# A nanobody against a stress-response A/B barrel protein

The target was a stress-response A/B barrel domain-containing protein from Betaproteobacteria.

Target sequence: MITHVVLLKFKPGVSADSAAAREAHAAMCALPAKVPLIKAWKCGFNTTPDVSGWDYVLVSGFDSREALEAYFDHPDHLKVVALWEPISDLAFGDLDG

Starting nanobody, numbered sequentially: EVQLVESGGGLVEAGGSLRLSCVASGLTLPAFRMAWFRQVPGQEREFVSHIYKDFGITYYADSVKGRFTISRDNAKNAMYLQMNELKPDDTAVYYCAAVGEPKGYSRDPSGYEFWGQGTQVTVSS

Predicted complex (target, then binder):
Amino acid sequence: MITHVVLLKFKPGVSADSAAAREAHAAMCALPAKVPLIKAWKCGFNTTPDVSGWDYVLVSGFDSREALEAYFDHPDHLKVVALWEPISDLAFGDLDG
Amino acid sequence: EVQLVESGGGLVEAGGSLRLSCVASGLTLPAFRMAWFRQVPGQEREFVSHIYKDFGITYYADSVKGRFTISRDNAKNAMYLQMNELKPDDTAVYYCAAVGEPKGYSRDPSGYEFWGQGTQVTVSS
Repeated sequence: MITHVVLLKFKPGVSADSAAAREAHAAMCALPAKVPLIKAWKCGFNTTPDVSGWDYVLVSGFDSREALEAYFDHPDHLKVVALWEPISDLAFGDLDG
Repeated sequence: EVQLVESGGGLVEAGGSLRLSCVASGLTLPAFRMAWFRQVPGQEREFVSHIYKDFGITYYADSVKGRFTISRDNAKNAMYLQMNELKPDDTAVYYCAAVGEPKGYSRDPSGYEFWGQGTQVTVSS
């Protein structure tokens, strides 16, 4: 099991309640239904953004590193990346387990 | 016609550093994923590192993690490999690879469509 954690921060001038942010969030939440490689999924707006400076959190699970990297290549994942990439900056980390 | 051209290889003492470059020509859009592989004569190509176009997401083989850093410049369709703390075991021909759309497994040669001719890196003890 690989736990894949993503933090996203909106670029300057992008509001969390903008149409672009809402569309990107909705698409992120819809991914588990489209991508069977996903074994665990929780995403949403950070409840303590003033503490960390990050706006959005994803915690996800995959059976292997190979499955995680196949997820990166998945067409539905790429559609979600296309929505987030122009409006945000990203940090991520992976854990075994 | 797509061409990948590696440069920056050479002879270096153990503990030294080298910076490899790869420039892609003939692609109208930045490659979806670019990678470095390496090969010792008589062995299969070994995955070193890859980097995605989007967000610059990177992964490394365990043998180079912490010592090598991959980066890319999407506007130039270029990729770089900073190799620090080089060891004799790092001696190999280093190949640049790229793919325009996902295929195969990202750590296998099957995951890449375009290949450079390679650049020799030799690490002396």

All structures and binding effects here came from computation rather than measurement.

## CDR2 and the target's helical face

Due to the nanobody mutations D54S, F55W and Y105L, the predicted interaction was reinforced. Binder D54 had rested against target V81, whereas S54 hydrogen-bonded to target E85, plausibly a better neighbour for a hydroxyl than for another acid. W55 kept the phenylalanine's contacts with target V81, W84, E85 and L90, reached D89 and hydrogen-bonded to the S88 backbone. L105 gave up the tyrosine's contact with target E66. This mutant became the baseline.

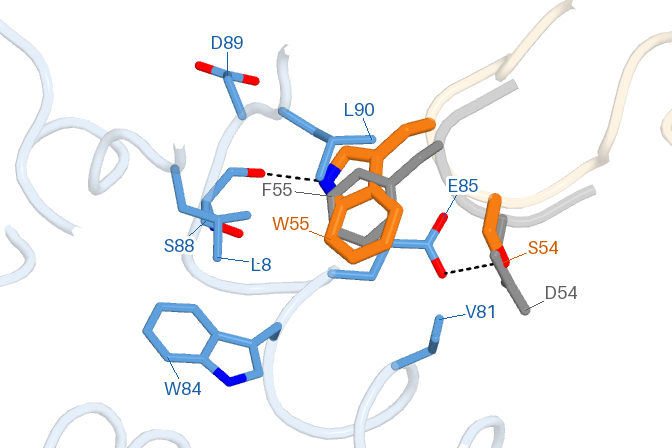
F55W and D54S near target V81, W84, E85, S88 and L90, with old side chains gray, new ones orange and target residues blue. These views use one predicted model apiece and draw its polar contacts as dashes; the text goes by what most predictions agree on, which may be fewer bonds.

Our model suggested that F32Y, K53R and R107K enhanced recognition of the target. In a shifted pose, R53 formed a salt bridge with target E85, which lysine had only grazed. K107 kept the bridge to target E69 without arginine's closeness to target R65, probably easing repulsion. Y32 lost contact with target D73 and L78. All three mutations were carried forward.

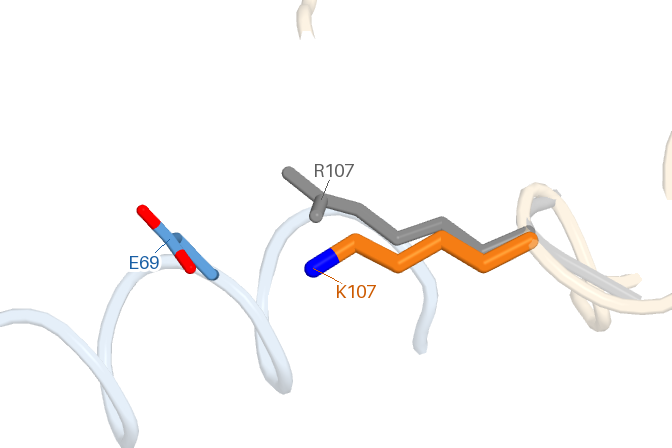
R107K beside target E69, with the old binder laid onto the new pose.

Predicted affinity after Y32F, Y52W and T58L stood far below that of the baseline. Binder Y52 had lain against target L78 and V81, but W52 met only L78, perhaps because the larger ring fitted poorly. Binder Y59 also lost its hydrogen bond to target E69. Binder positions 32 and 58 made no lasting contact before or after.

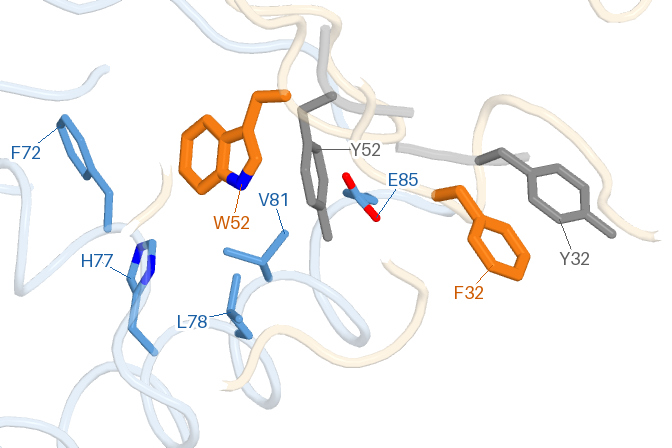
Y52W and Y32F near target F72, L78, V81 and E85.

With Y32F, Y52W and I57V, the modelled interaction was severely undermined. The mutant could not be placed reliably, so its contacts were unknown. Valine shortened a side chain that had reached target L90 and F92, though the two mutations shared with the previous mutant were also suspect.

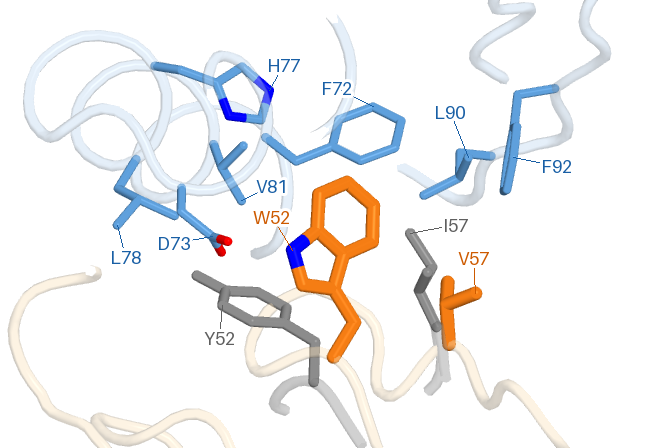
Y52W and I57V near target L78, V81, L90 and F92.

## CDR2 and CDR3 between target D73 and E85

The model indicated that R53K, K103S and L105S greatly hindered recognition. K53 still touched target E85 but lost the salt bridge, suggesting that arginine's reach mattered beyond its charge. S105 lacked the backbone hydrogen bond that L105 had made to target D73, while binder position 103 stayed peripheral.

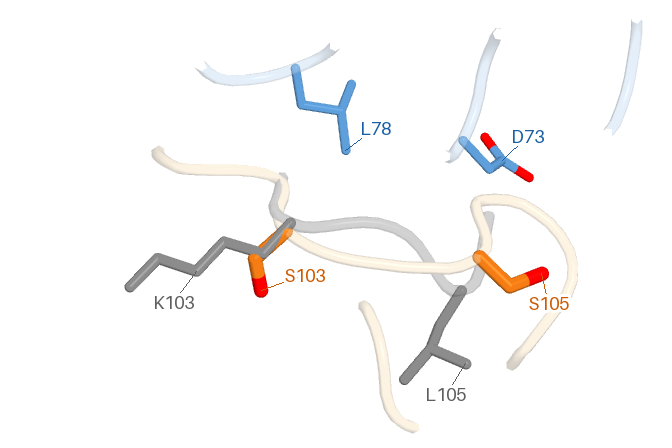
K103S and L105S near target D73 and L78.

After Y52G, S54Q and L105F, computed affinity fell below the baseline's. Glycine removed the ring that had covered target L78 and V81, and the pose moved. Q54 reached target P86 but lost serine's side-chain hydrogen bond to E85. F105 traded the backbone bond to target D73 for contact with D73, H74 and P75, apparently too little compensation.

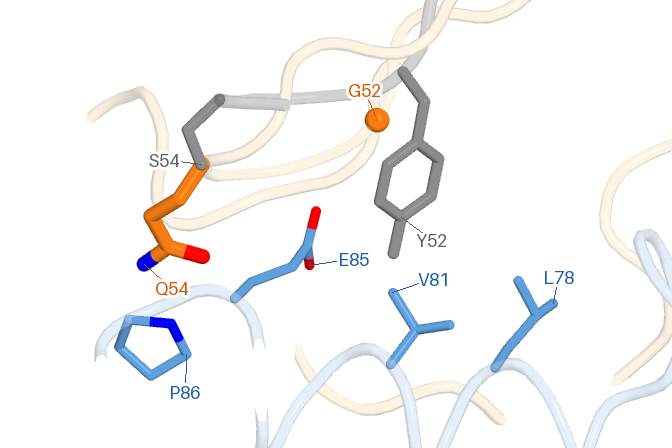
S54Q and Y52G near target L78, V81, E85 and P86.

Owing to P30T, K103L and L105F, the predicted interaction was much weakened. Binder positions 30 and 103 remained marginal, but F105 lost the backbone bond to target D73 and found no stable partner. The salt bridge from binder R33 to D73 also disappeared, so poorer pairing of that acid may have contributed.

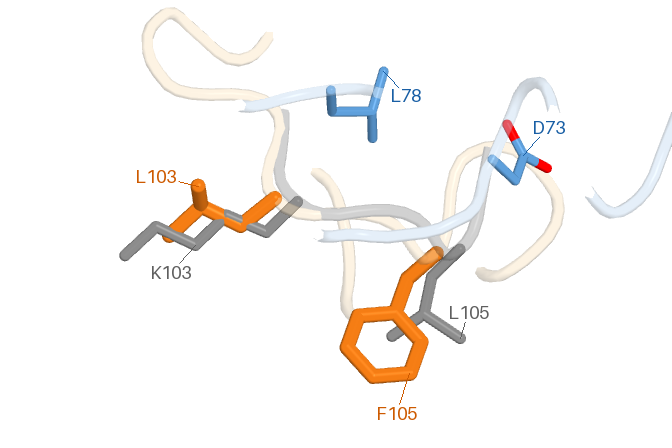
K103L and L105F near target D73 and L78.

Our model suggested that R53W, S54A and G104L sharply impaired recognition. No dependable pose emerged. The mutant lacked both the charge and the hydroxyl that had engaged target E85, and leucine added bulk where glycine had skimmed target D73 and L78. Either change could have been costly.

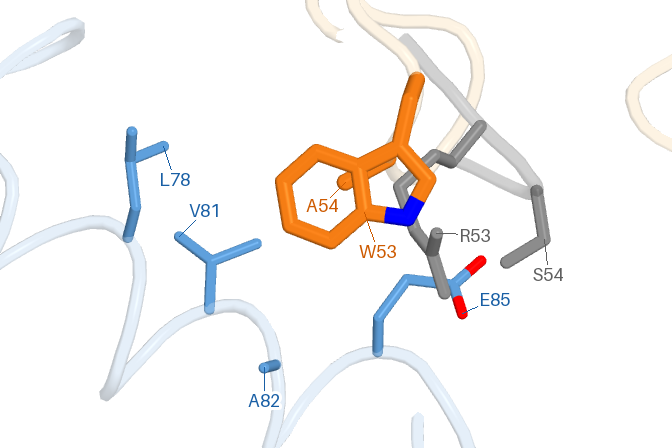
R53W and S54A near target L78, V81, A82 and E85.

## CDR1 and the surface around target L78 and V81

Expected affinity after L29D, P30E and W55F lay far below that of the baseline. In an altered pose, F55 retained much of tryptophan's packing but lost target L8 and the hydrogen bond to the target S88 backbone, which a phenyl ring cannot donate. Neither new acid engaged the target steadily, and binder Y52 left target L78 and V81.

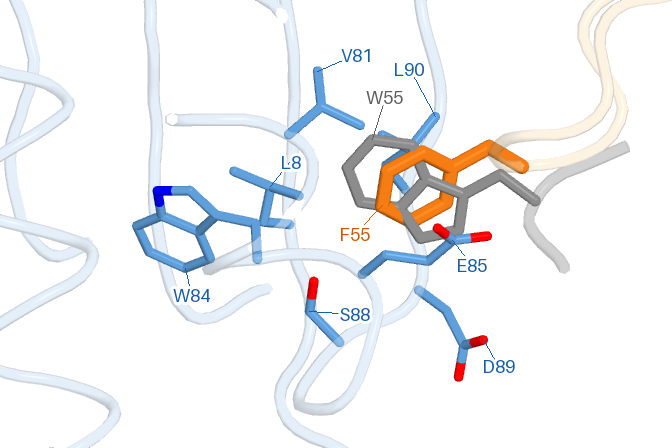
W55F near target L8, V81, W84, S88 and L90.

Due to P102N, G104R and L105V, the computed interaction was badly undermined, and no trustworthy pose was found. Binder P102 and G104 had only brushed the target, while the L105 backbone had bonded to target D73. Replacing a rigid proline and a flexible glycine may have reshaped CDR3.

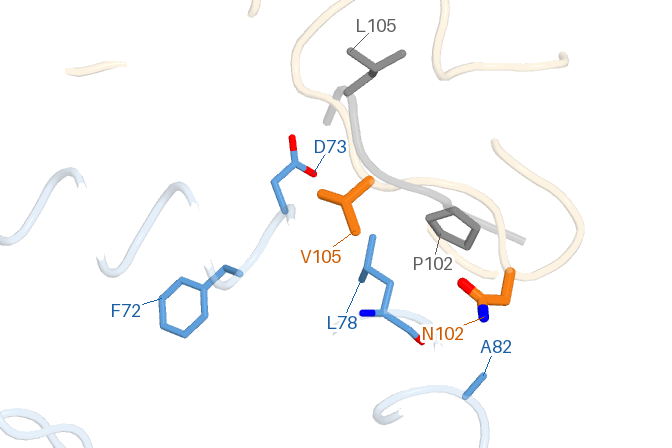
P102N and L105V near target D73, L78 and A82, with the mutant laid onto the earlier pose.

According to the model, L29E, Y32F and T58L enhanced recognition. Where Y32 had lacked a steady partner, F32 settled against target L78, V81 and E85, a largely nonpolar patch that plausibly suited a ring without a hydroxyl. E29 and L58 made no lasting contact. Binder P102 gained target A82, although binder Y52 left L78 and V81, and binder R33 lost its bridge to target D73.

Y32F and T58L had earlier fared poorly alongside Y52W, which pointed to that tryptophan as a liability, though a benefit from L29E could not be excluded. This mutant became the baseline.

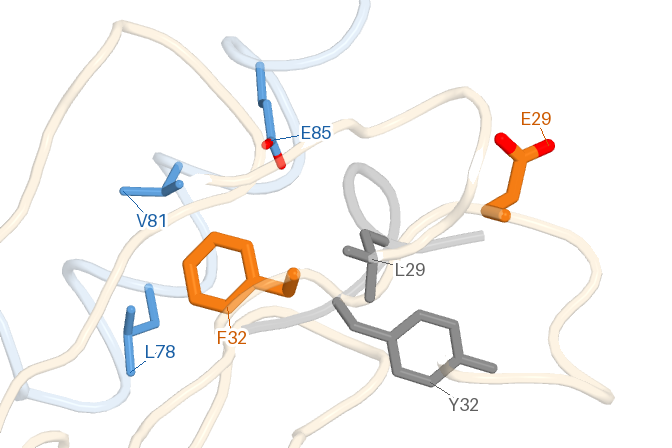
Y32F and L29E with target L78, V81 and E85.

Predicted affinity after F32Y, Y52P and G104Y stood far beneath the new baseline's. Without a reliable pose, the cause was uncertain. Y32 added a hydroxyl to the ring that had met target L78 and V81, while P52 and Y104 may have distorted their loops at sites of little direct contact.

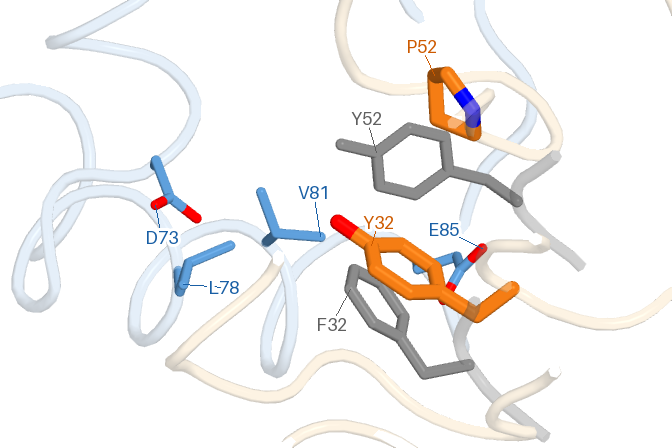
F32Y and Y52P near target D73, L78, V81 and E85.

## The loops around target F72 and D73

With F32P, Y59I and K103Y, the modelled interaction was greatly weakened, and the mutant's placement was unresolved. Two binder rings were gone, F32 from target L78, V81 and E85, and Y59 from target F72. Their loss seemed a likelier cause than that of binder K103, which had scarcely reached L78.

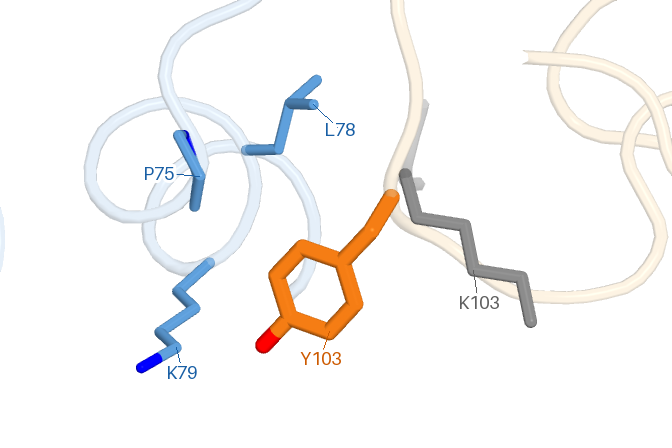
K103Y near target P75, L78 and K79, with the mutant laid onto the earlier pose.

Our model suggested that S54D, G104K and L105I strongly hindered recognition. D54 replaced a hydrogen bond to target E85 with a nearby negative charge, probably a repulsive one. The pose shifted and binder R53 lost its bridge to E85. K104 and I105 only grazed target D73, and renewed bonds to it from binder R33 and Y52 apparently did not compensate.

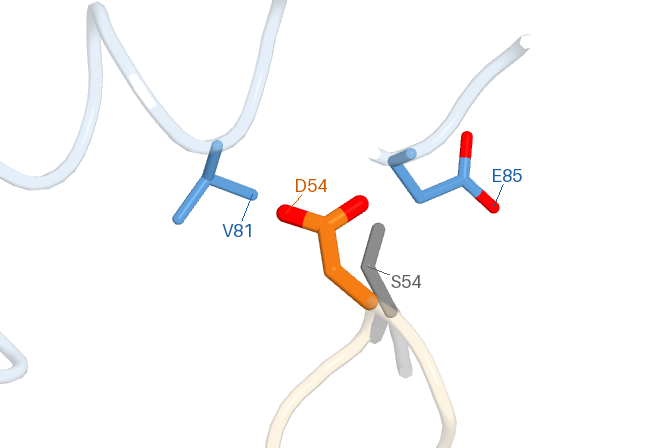
S54D near target V81 and E85, with the old binder laid onto the new pose.

After Y59T, G104L and L105N, computed affinity dropped far below the baseline's. No credible pose was available to explain it. Polar T59 and N105 may have sacrificed packing against target F72 and D73, respectively, and L104 may have crowded the loop.

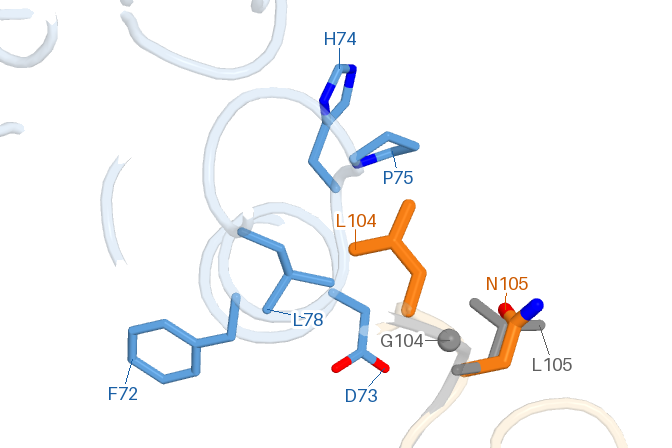
G104L and L105N near target F72, D73 and L78, with the mutant laid onto the earlier pose.

Due to F32Y, Y59I and K103L, the predicted interaction was heavily undermined. In a changed pose, Y32 hydrogen-bonded to target D73 and kept L78 but left V81 and E85. I59 lost target F72, L103 had no steady partner, and binder R53 lost its bridge to target E85. The new hydrogen bond seemed a poor exchange.

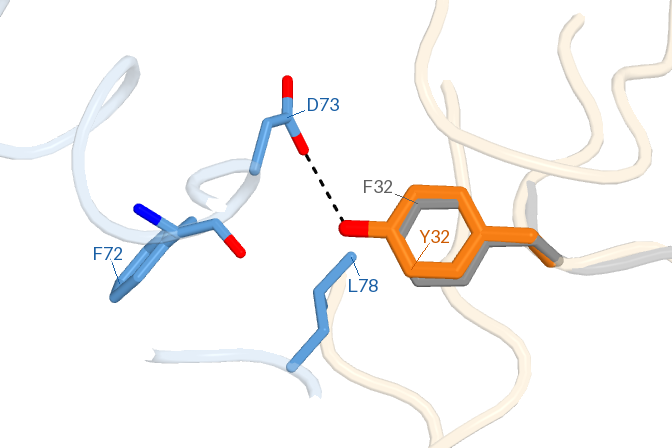
F32Y near target F72, D73 and L78, with the old binder laid onto the new pose.

## The interface as a whole

The best design carried L29E, K53R, D54S, F55W, T58L, Y105L and R107K, with F32 restored, and was predicted to bind far better than the starting nanobody.

Final sequence: EVQLVESGGGLVEAGGSLRLSCVASGLTEPAFRMAWFRQVPGQEREFVSHIYRSWGILYYADSVKGRFTISRDNAKNAMYLQMNELKPDDTAVYYCAAVGEPKGLSKDPSGYEFWGQGTQVTVSS

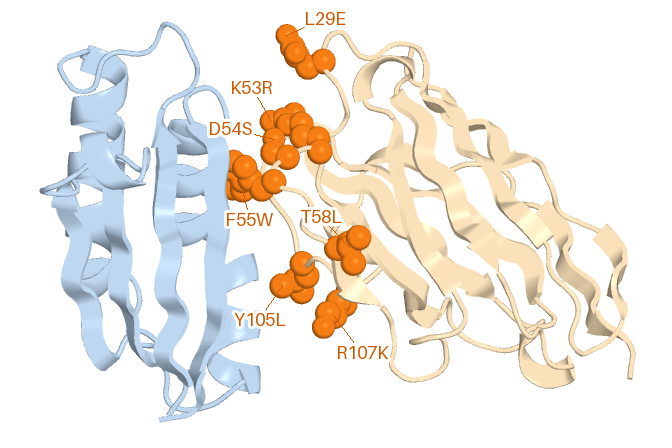
The final complex, with the target pale blue, the binder pale orange and side chains that differ from the start as orange spheres.

Because mutations came in groups, preferences at single positions remained inferences. The predictions favored a binder that met target E85 with an arginine at 53 and a small hydroxyl at 54. Beside them, a tryptophan at 55 spanned target V81, W84 and L90 and bonded to the S88 backbone. Further packing came from binder F32 on target L78 and V81, P102 on L78 and A82, I57 on F92, and Y59 on F72. In CDR3, nonpolar L105 and hydrogen-bonding S106 held target D73, while K107 paired with target E69.

The predictions argued against an acid at binder position 54, a smaller ring at 55 and loss of the ring at 59. They also favored keeping binder Y52, K103 and G104: although these hardly touched the target in the final design, every mutant that replaced one was predicted to bind less well.